The target is large ribosomal subunit protein bL21 from Treponema.

Target sequence: MYALIEYKGKQYKVERGSSIVVDNISEVAPGGCIDVREVLMIGGEGLTRIGSPYLEGVGVRAVVGECFRSRKITVYKYKSKKDYHRTIGHRQWYTRLTVSDILGV

Starting binder sequence: DEEDEELAELREMLEDFLTAFFEQVNNGGVSEEEVREKYERVFRFFYRNFPREEIEELMRELR

Modelled complex:
């Protein structure tokens, strides 16, 4: 059994015990819980429910993990050194959510 | 092979979704375009994971 959820404008496939990586969540400390009520679809095991756009009475509970970062490095262009006096790159902060339960099913 | 298994799961999800989608189109008295708009976010997820041509071919098969 799986759910398709929407979190901060993006869609994720989740199951109980699975993890997803989202943009950093600054409002919830690691170890905290969130409930995602924006459930688009529930499926698997011969059951399919599709919301309009969200299913009522359904939610996904997830545990917020430690934030982490990945470093995006703009591809180095060998033709122009002037463009590289301005460093093009930025750190992106992410949070891993671990799904503890899918509720209302 | 974990990637093959995940792709198989995503394909099954797509088939489940499209089966339910066409049941609504066929039984609901509304146009396919209206139902597509209603489920645009689910379609967005699948178009991100599969080539459009593959989804459209499956839609023709399941229609």
């Amino acid at each position: 059994m799986y759910a398709l959820i929407e979190y901060k404008g993006k869609q994720y496939k989740v199951e109980r015990g699975s993890s997803i990586v989202v943009d950093n969540i600054s409002e919830v400390a690691p170890g905290g819980c969130i409930d995602v009520r924006e459930v688009l679809m529930i499926g698997g095991e011969g059951l399919t429910r599709i919301g309009s756009p969200y299913l009522e009475g359904v939610g996904v509970r997830a545990v917020v993990g430690e934030c982490f970062r990945s470093r995006k490095i703009t591809v180095y262009k060998y033709k122009s050194k002037k463009d590289y006096h301005r460093t093009i790159g930025h750190r992106q902060w992410y949070t891993r959510l671990t799904v503890s339960d899918i509720l209302g099913v | 092979d974990e990637e093959d298994e995940e792709l198989a799961e995503l394909r099954e999800m797509l088939e489940d979704f499209l089966t339910a989608f066409f049941e609504q189109v066929n039984n609901g008295g509304v146009s396919e375009e209206e139902v597509r708009e209603k489920y645009e976010r689910v379609f967005r997820f699948f178009y991100r994971n599969f080539p459009r041509e593959e989804i459209e071919e499956l839609m023709r098969e399941l229609r």

Every structure and every effect on binding described here comes from computational prediction, with nothing measured experimentally.

## Variant 1: positions 21 and 39

The binder mutations Phe21Ile and Tyr39Lys are together predicted to weaken binding greatly. In the starting design, Tyr39 on helix 2 rests against the target's Ile50, while Phe21 on helix 1 has no lasting contact with the target. The variant cannot be placed reliably, so there are no new contacts to read. Lysine may be a poor partner for isoleucine, or losing the aromatic rings may disturb the binder's fold. The starting design remains the parent sequence.

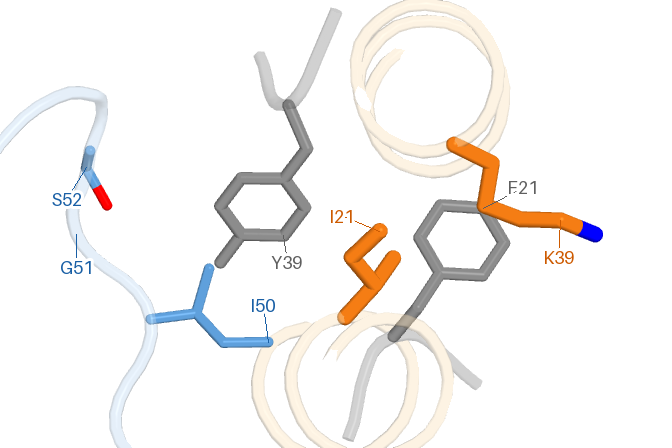
Tyr39Lys and Phe21Ile overlaid on the parent's pose, with old side chains in gray, new ones in orange, and target Ile50, Gly51 and Ser52 in blue. Only one of the repeated predictions is pictured each time, with dashes for its possible hydrogen bonds; the text follows the consensus of the predictions, so the two can differ.

## Variant 2: positions 40 and 42

With Glu40Arg and Val42Ile, both on helix 2, predicted binding is stronger. Val42 reaches only the target's Leu4, whereas isoleucine also meets Leu40 and Met41. Position 40 of the binder stays off the interface, and its neighbor Arg41 loses packing against target Glu6. Fuller coverage of a hydrophobic patch is a plausible explanation, but the mutations are not tested separately. Both enter the parent sequence.

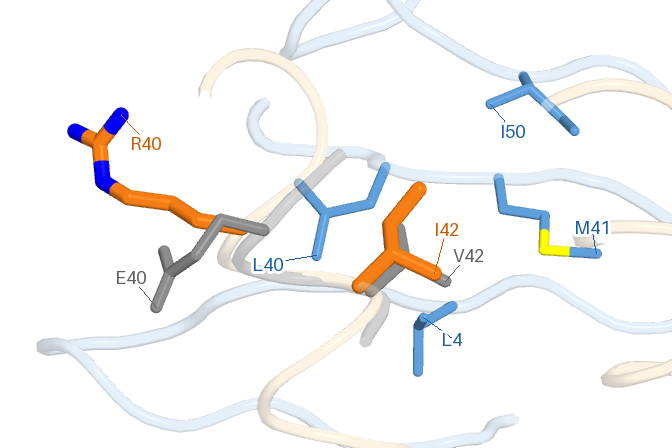
Val42Ile and Glu40Arg, shown with target Leu4, Leu40, Met41 and Ile50.

## Variant 3: positions 9, 16 and 50

Combining Glu9Asp, Asp16Asn and Phe50Asp makes predicted binding much weaker. In the parent, Glu9 forms a salt bridge with target Lys13, Asp16 leans on target Thr48, and Phe50 sits in a binder loop without a stable target contact. No dependable binding mode emerges for the variant, so its contacts cannot tell us which change matters. All three are dropped.

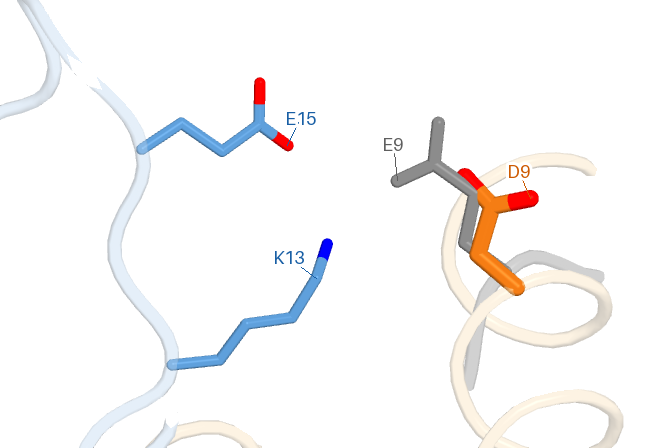
Glu9Asp superimposed on the parent's pose, beside target Lys13 and Glu15.

## Variant 4: positions 16 and 48

Asp16Glu with Arg48Ala leaves predicted binding about the same. The longer glutamate on helix 1 trades contact with target Thr48 for a hydrogen bond to target Tyr2. On helix 2, alanine gives up the arginine's glancing contact with target Gln11. The effects may each be small or may cancel, and the parent sequence is unchanged.

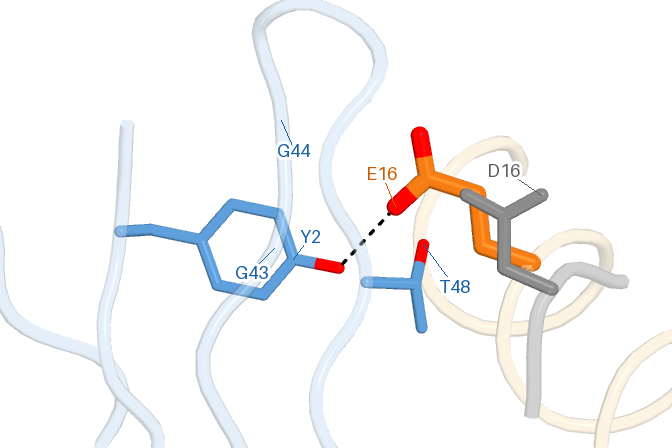
Asp16Glu with target Tyr2, Gly43, Gly44 and Thr48.

## Variant 5: positions 6, 13 and 49

Glu6Gln, Met13Trp and Asn49Phe are predicted to weaken binding. Met13, on helix 1, lies against target Tyr2 and Lys13, and tryptophan spreads further onto the target's Ala3, Leu4, Met41 and Gly43. Binder Arg48 also gains a hydrogen bond to the backbone of target Gln11, while positions 6 and 49 stay out of contact. Touching more of the target does not guarantee a better fit, and the indole may be too bulky here. None of these mutations is kept.

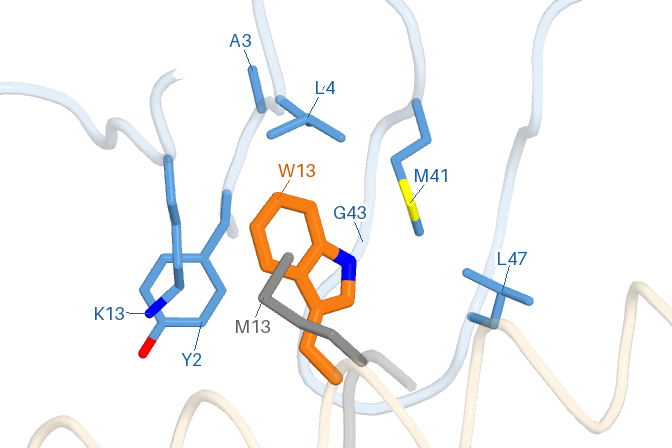
Met13Trp among target Tyr2, Ala3, Leu4, Lys13, Met41 and Gly43.

## Variant 6: position 55

Ile55Val has essentially no effect on predicted binding. This helix 3 position has no persistent target contact with either side chain, so removing a methylene group probably goes unnoticed at the interface. The parent keeps Ile55.

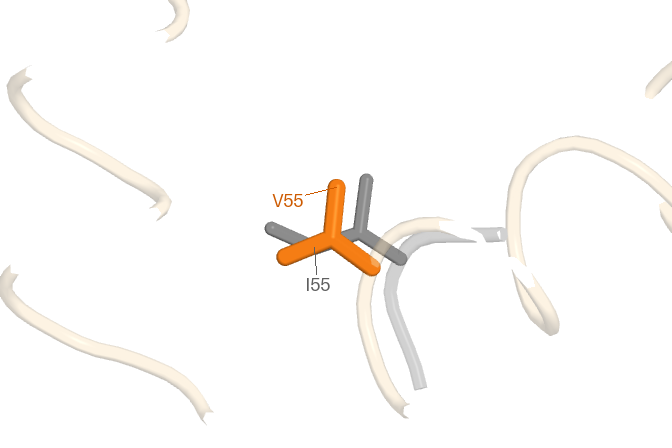
Ile55Val, with no target residue near enough to show.

## Variant 7: positions 9 and 13

Predicted binding is weaker with Glu9Asp and Met13Phe. The shorter aspartate loses the salt bridge and only grazes target Lys13. Phenylalanine keeps contact with that lysine and adds the target's Leu4 and Met41, but leaves Tyr2. This is another setback involving an aromatic ring at binder position 13, although the lost salt bridge could also contribute. The variant is set aside.

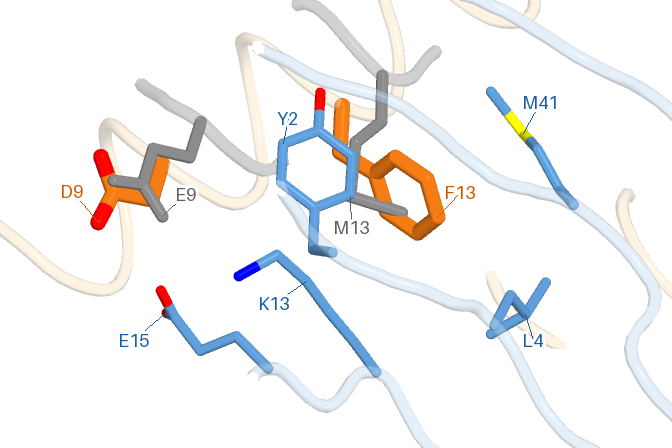
Met13Phe and Glu9Asp with target Tyr2, Leu4, Lys13, Glu15 and Met41.

## Variant 8: positions 3 and 48

Glu3Ser plus Arg48Met produces no clear change in predicted binding. Position 3, near the start of helix 1, engages nothing on the target before or after, and methionine drops the faint contact between Arg48 and target Gln11. As in variant 4, that contact appears to be worth little in this parent. Neither mutation is retained.

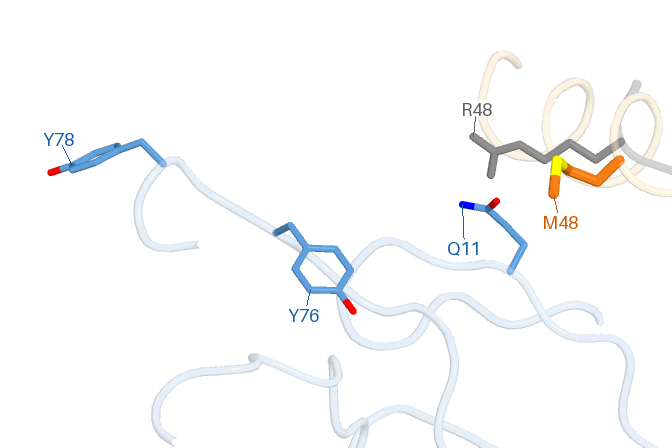
Arg48Met with target Gln11, Tyr76 and Tyr78.

## Variant 9: positions 16 and 45

Asp16Gly and Phe45His are predicted to weaken binding. Glycine retains only a trace of the contact with target Thr48. On helix 2, histidine sits against target Leu4 and Gln11 just as phenylalanine does. Its more polar ring may suit the leucine less well, and glycine may loosen helix 1, but these possibilities cannot be separated. The parent sequence stands.

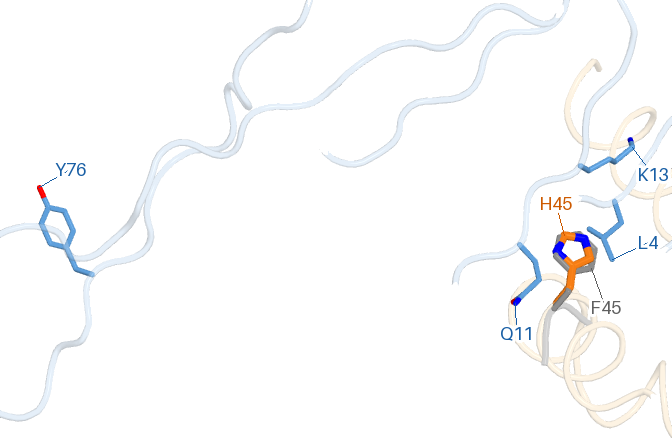
Phe45His with target Leu4, Gln11, Lys13 and Tyr76.

## Variant 10: positions 9 and 16

With Glu9Asp and Asp16Asn, predicted binding is roughly unchanged. Asp9 loses the salt bridge to target Lys13 while staying near the like-charged target Glu15, and Asn16 only brushes target Thr48.

Neither is adopted, but the comparison is useful. Variant 3 differs only by Phe50Asp, which implicates that mutation in the large loss, perhaps through damage to the binder's fold. Met13Phe likewise becomes the likelier culprit in variant 7.

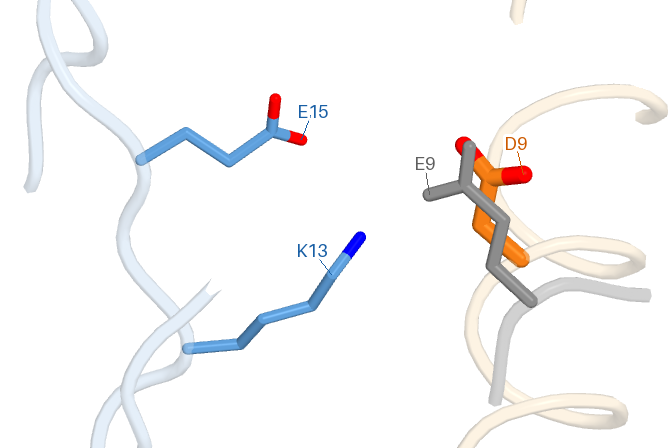
Glu9Asp next to target Lys13 and Glu15.

## Variant 11: positions 2, 16 and 20

Glu2Ala, Asp16Glu and Ala20Val, all on helix 1, are predicted to strengthen binding. Glu16 again exchanges target Thr48 for a hydrogen bond to Tyr2, and Val20 meets target Ile50 as alanine did, but with a larger hydrophobic surface. Position 2 remains uninvolved, while binder Arg41 picks up contact with target Gln11.

Since Asp16Glu brings no net gain in variant 4, valine is an appealing explanation, though it is not isolated. All three mutations join the parent sequence.

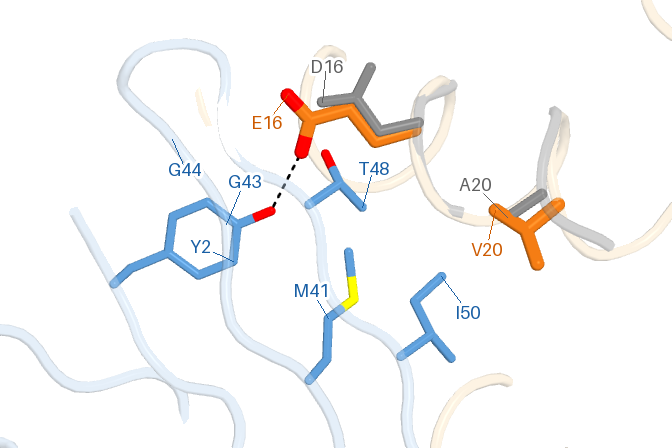
Asp16Glu and Ala20Val with target Tyr2, Met41, Gly43, Gly44, Thr48 and Ile50.

## Variant 12: positions 19 and 26

Thr19Arg and Asn26Arg leave predicted binding where it was. Neither helix 1 position holds a contact with the target, even with arginine's long reach. Positive charge at these sites seems to offer nothing, and the mutations are not carried forward.

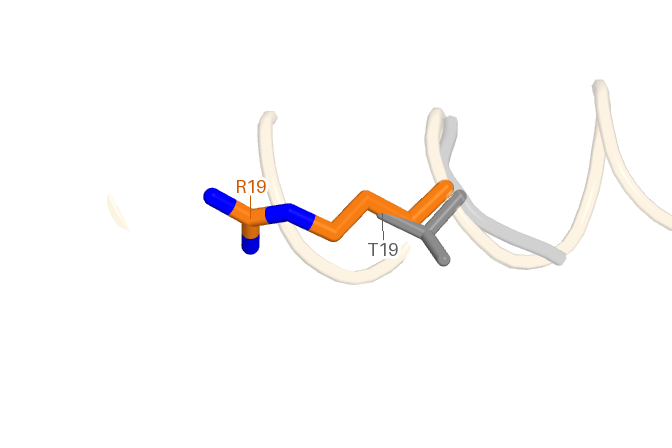
Thr19Arg, with no target residue within drawing distance.

## Variant 13: position 9

Glu9Gly alone makes little difference to predicted binding. Removing the carboxylate ends the salt bridge with target Lys13, but also removes a negative charge from beside target Glu15, so attraction and repulsion may have been offsetting each other. Elsewhere, binder Met13 gains target Leu4 and Met41, and binder Arg48 hydrogen-bonds to target Gln11. Binder Arg41 loses both its Gln11 contact and its hydrogen bond to target Tyr54. The parent keeps Glu9.

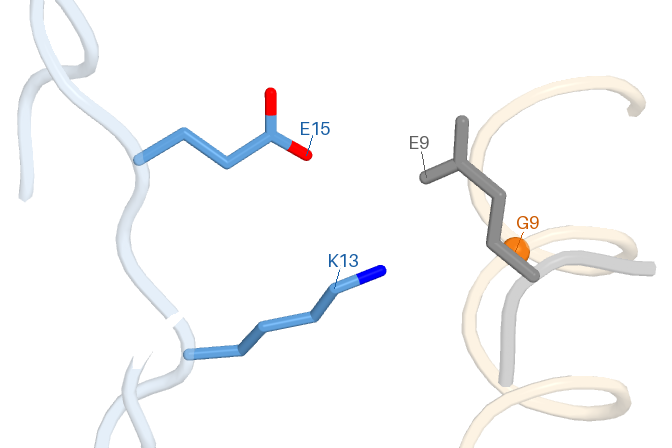
Glu9Gly near target Lys13 and Glu15.

## Variant 14: positions 6, 9 and 15

When Glu9Gly comes with Glu6Arg and Glu15Arg, predicted binding is stronger. Gly9 again gives up the salt bridge, binder Met13 again reaches target Leu4 and Met41, and binder Arg41 leaves target Gln11. Neither new arginine has a consistent partner on the target.

Because Glu9Gly alone is neutral, the arginine substitutions appear to make the difference, though direct contacts do not explain it. Making the very acidic helix 1 less negative might improve longer-range electrostatics or helix stability. This variant becomes the parent sequence.

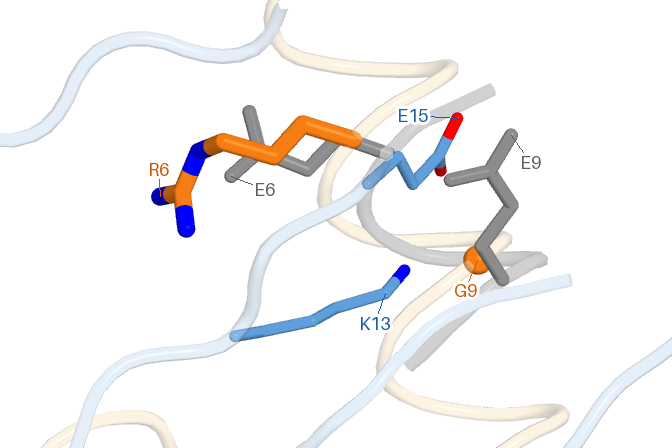
Glu9Gly and Glu6Arg with target Lys13 and Glu15.

## Variant 15: positions 13, 16 and 45

Met13Leu, Glu16Pro and Phe45Tyr are predicted to weaken binding sharply. Leucine keeps the target's Tyr2 and Lys13 but loses Leu4 and Met41. Proline rests on target Thr48 and cannot make the glutamate's hydrogen bond to Tyr2. Tyrosine retains the target's Leu4, Gln11 and Lys13 but leaves Tyr12. Each site gives something up, and proline may also distort the helix at position 16, so no single cause can be assigned. All are discarded.

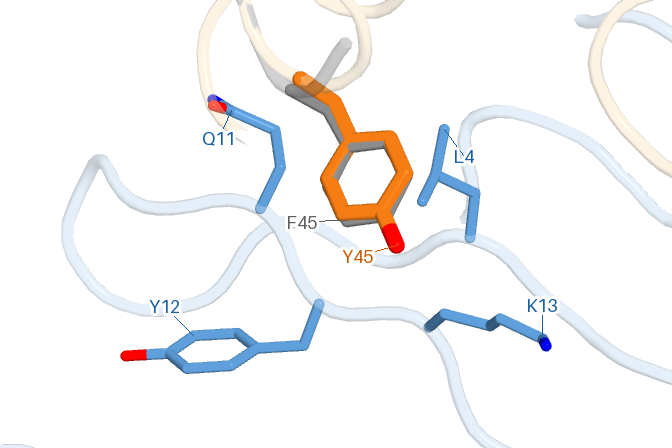
Phe45Tyr with target Leu4, Gln11, Tyr12 and Lys13.

## Variant 16: positions 30 and 42

Predicted binding holds level with Val30Pro and Ile42Val. Position 30 is in a loop and stays clear of the target. Valine at 42 keeps target Leu4 but loses Leu40, while binder Val20 gains target Thr48 and binder Arg41 gains target Pro53. Reversing Val42Ile at no evident cost is a reason for caution about crediting it with the gain in variant 2. The parent sequence stays as it is.

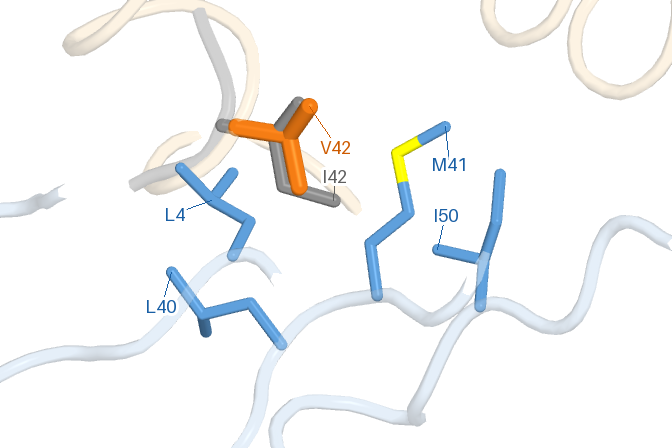
Ile42Val with target Leu4, Leu40, Met41 and Ile50.

## Variant 17: positions 16, 38 and 48

Glu16Tyr, Lys38Asn and Arg48Ala give weaker predicted binding. Tyr16 lies against target Thr48 in place of the hydrogen bond to Tyr2, and Ala48 removes the hydrogen bond that arginine now makes to target Gln11. Asn38, on helix 2, skims target Ser52 as lysine did, along with Pro53. Binder Phe17 also loses target Met41. The missing hydrogen bonds and hydrophobic contact could all contribute, and the variant is not kept.

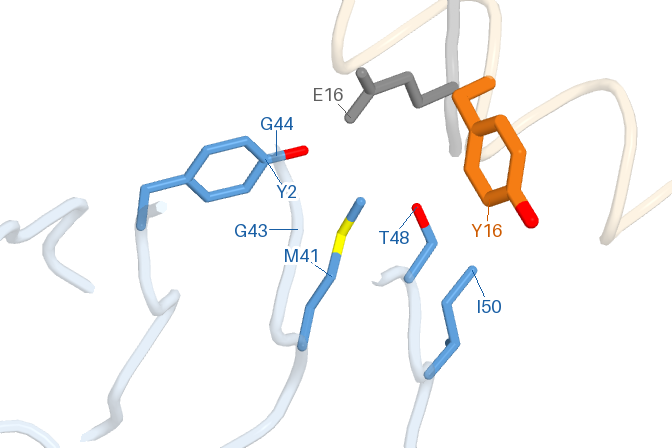
Glu16Tyr with target Tyr2, Met41, Gly43, Gly44, Thr48 and Ile50.

## Variant 18: position 13

Met13Pro is predicted to strengthen binding. Proline keeps the target's Tyr2, Lys13 and Met41, lets go of Leu4, and comes with a shift in how the binder sits. The start of helix 1 now engages: Ala2 meets target Val21, and Glu3 forms a salt bridge with target Lys10, although binder Arg6 also approaches that positive charge. Binder Arg41 gives up its interactions with target Glu6, Leu40 and Tyr54.

Proline is usually a risk within a helix, but here it may bend helix 1 toward the target. As the only mutation, it earns the credit and enters the parent sequence.

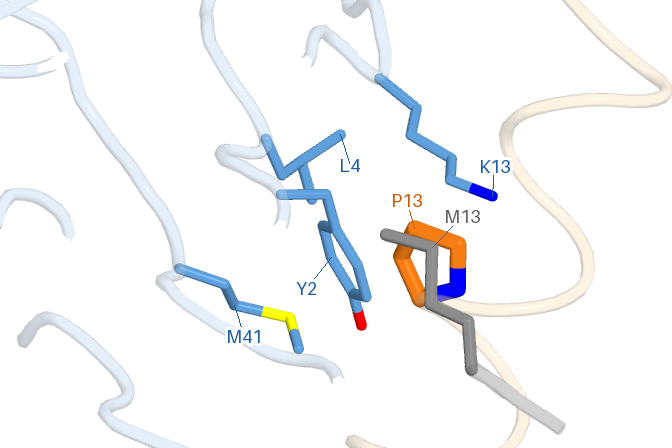
Met13Pro with target Tyr2, Leu4, Lys13 and Met41.

## Variant 19: positions 6, 17 and 39

With Arg6Gln, Phe17Tyr and Tyr39Ile, predicted binding is far weaker. Arg6 lies along target Lys10 and Tyr12 and hydrogen-bonds to the backbone of Gln11, whereas glutamine contacts target Tyr12 and Ile20 and bonds to the backbone of Val21. Tyr17 keeps target Met41 and Ile50 and adds a hydrogen bond to the backbone of Gly51, but Ile39 loses target Ile50.

The binder also moves, separating Ala2 from target Val21 and Glu12 from target Tyr2 and Lys13. The new hydrogen bonds apparently cannot make up for these losses, and the parent is retained.

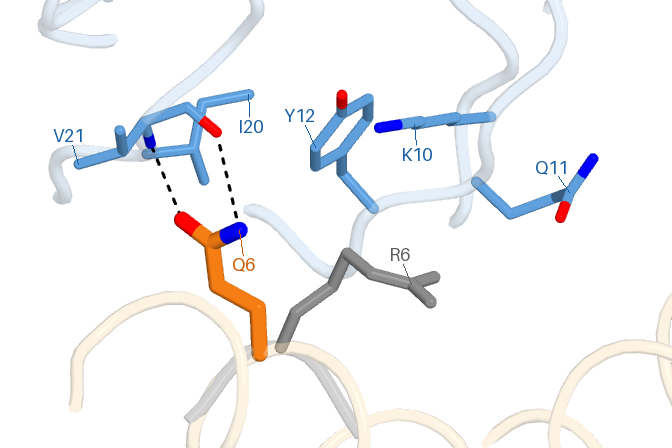
Arg6Gln with target Lys10, Gln11, Tyr12, Ile20 and Val21.

## What the predictions favor

The best design is variant 18, with much stronger predicted binding than the start and a confidently modelled interface. It carries Glu2Ala, Glu6Arg, Glu9Gly, Met13Pro, Glu15Arg, Asp16Glu, Ala20Val, Glu40Arg and Val42Ile.

Final binder sequence: DAEDERLAGLREPLREFLTVFFEQVNNGGVSEEEVREKYRRIFRFFYRNFPREEIEELMRELR

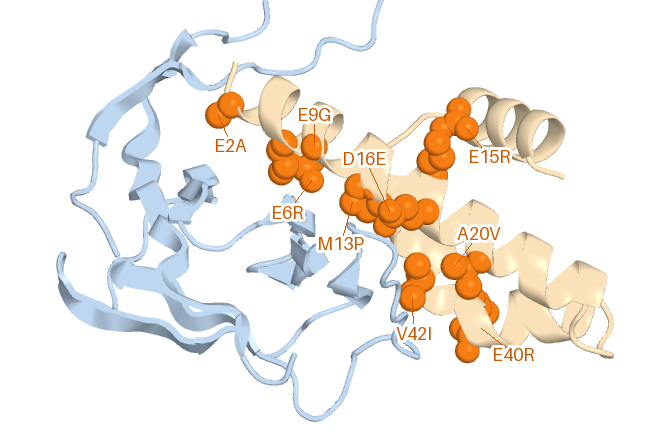
The final complex, with the target in pale blue, the binder in pale orange, and side chains that differ from the start as orange spheres.

The predictions favor hydrophobic coverage of the target's strand residues Leu4, Leu40 and Met41 and its loop around Ile50. Binder Phe17, Val20 and Tyr39 gather around Ile50, with Phe17 also reaching Met41. Binder Ile42, Phe45 and Phe46 cover target Pro53, Leu40 and Leu4, respectively.

Along helix 1, they favor a compact proline at 13 and polar side chains with matching partners. Binder Glu3 and Glu12 pair with target Lys10 and Lys13, Arg6 bonds to the backbone of target Gln11, and Glu16 bonds to target Tyr2 and the backbone of Gly44. The original salt bridge from position 9 appears dispensable.

The changes to avoid in the binder are large aromatic rings at 13, aspartate in place of Phe50, replacement of Tyr39, more polar rings at 45, and glycine, proline or tyrosine at 16. Most of these warnings come from combined mutations, so they mark likely risks to predicted binding whose individual costs remain uncertain.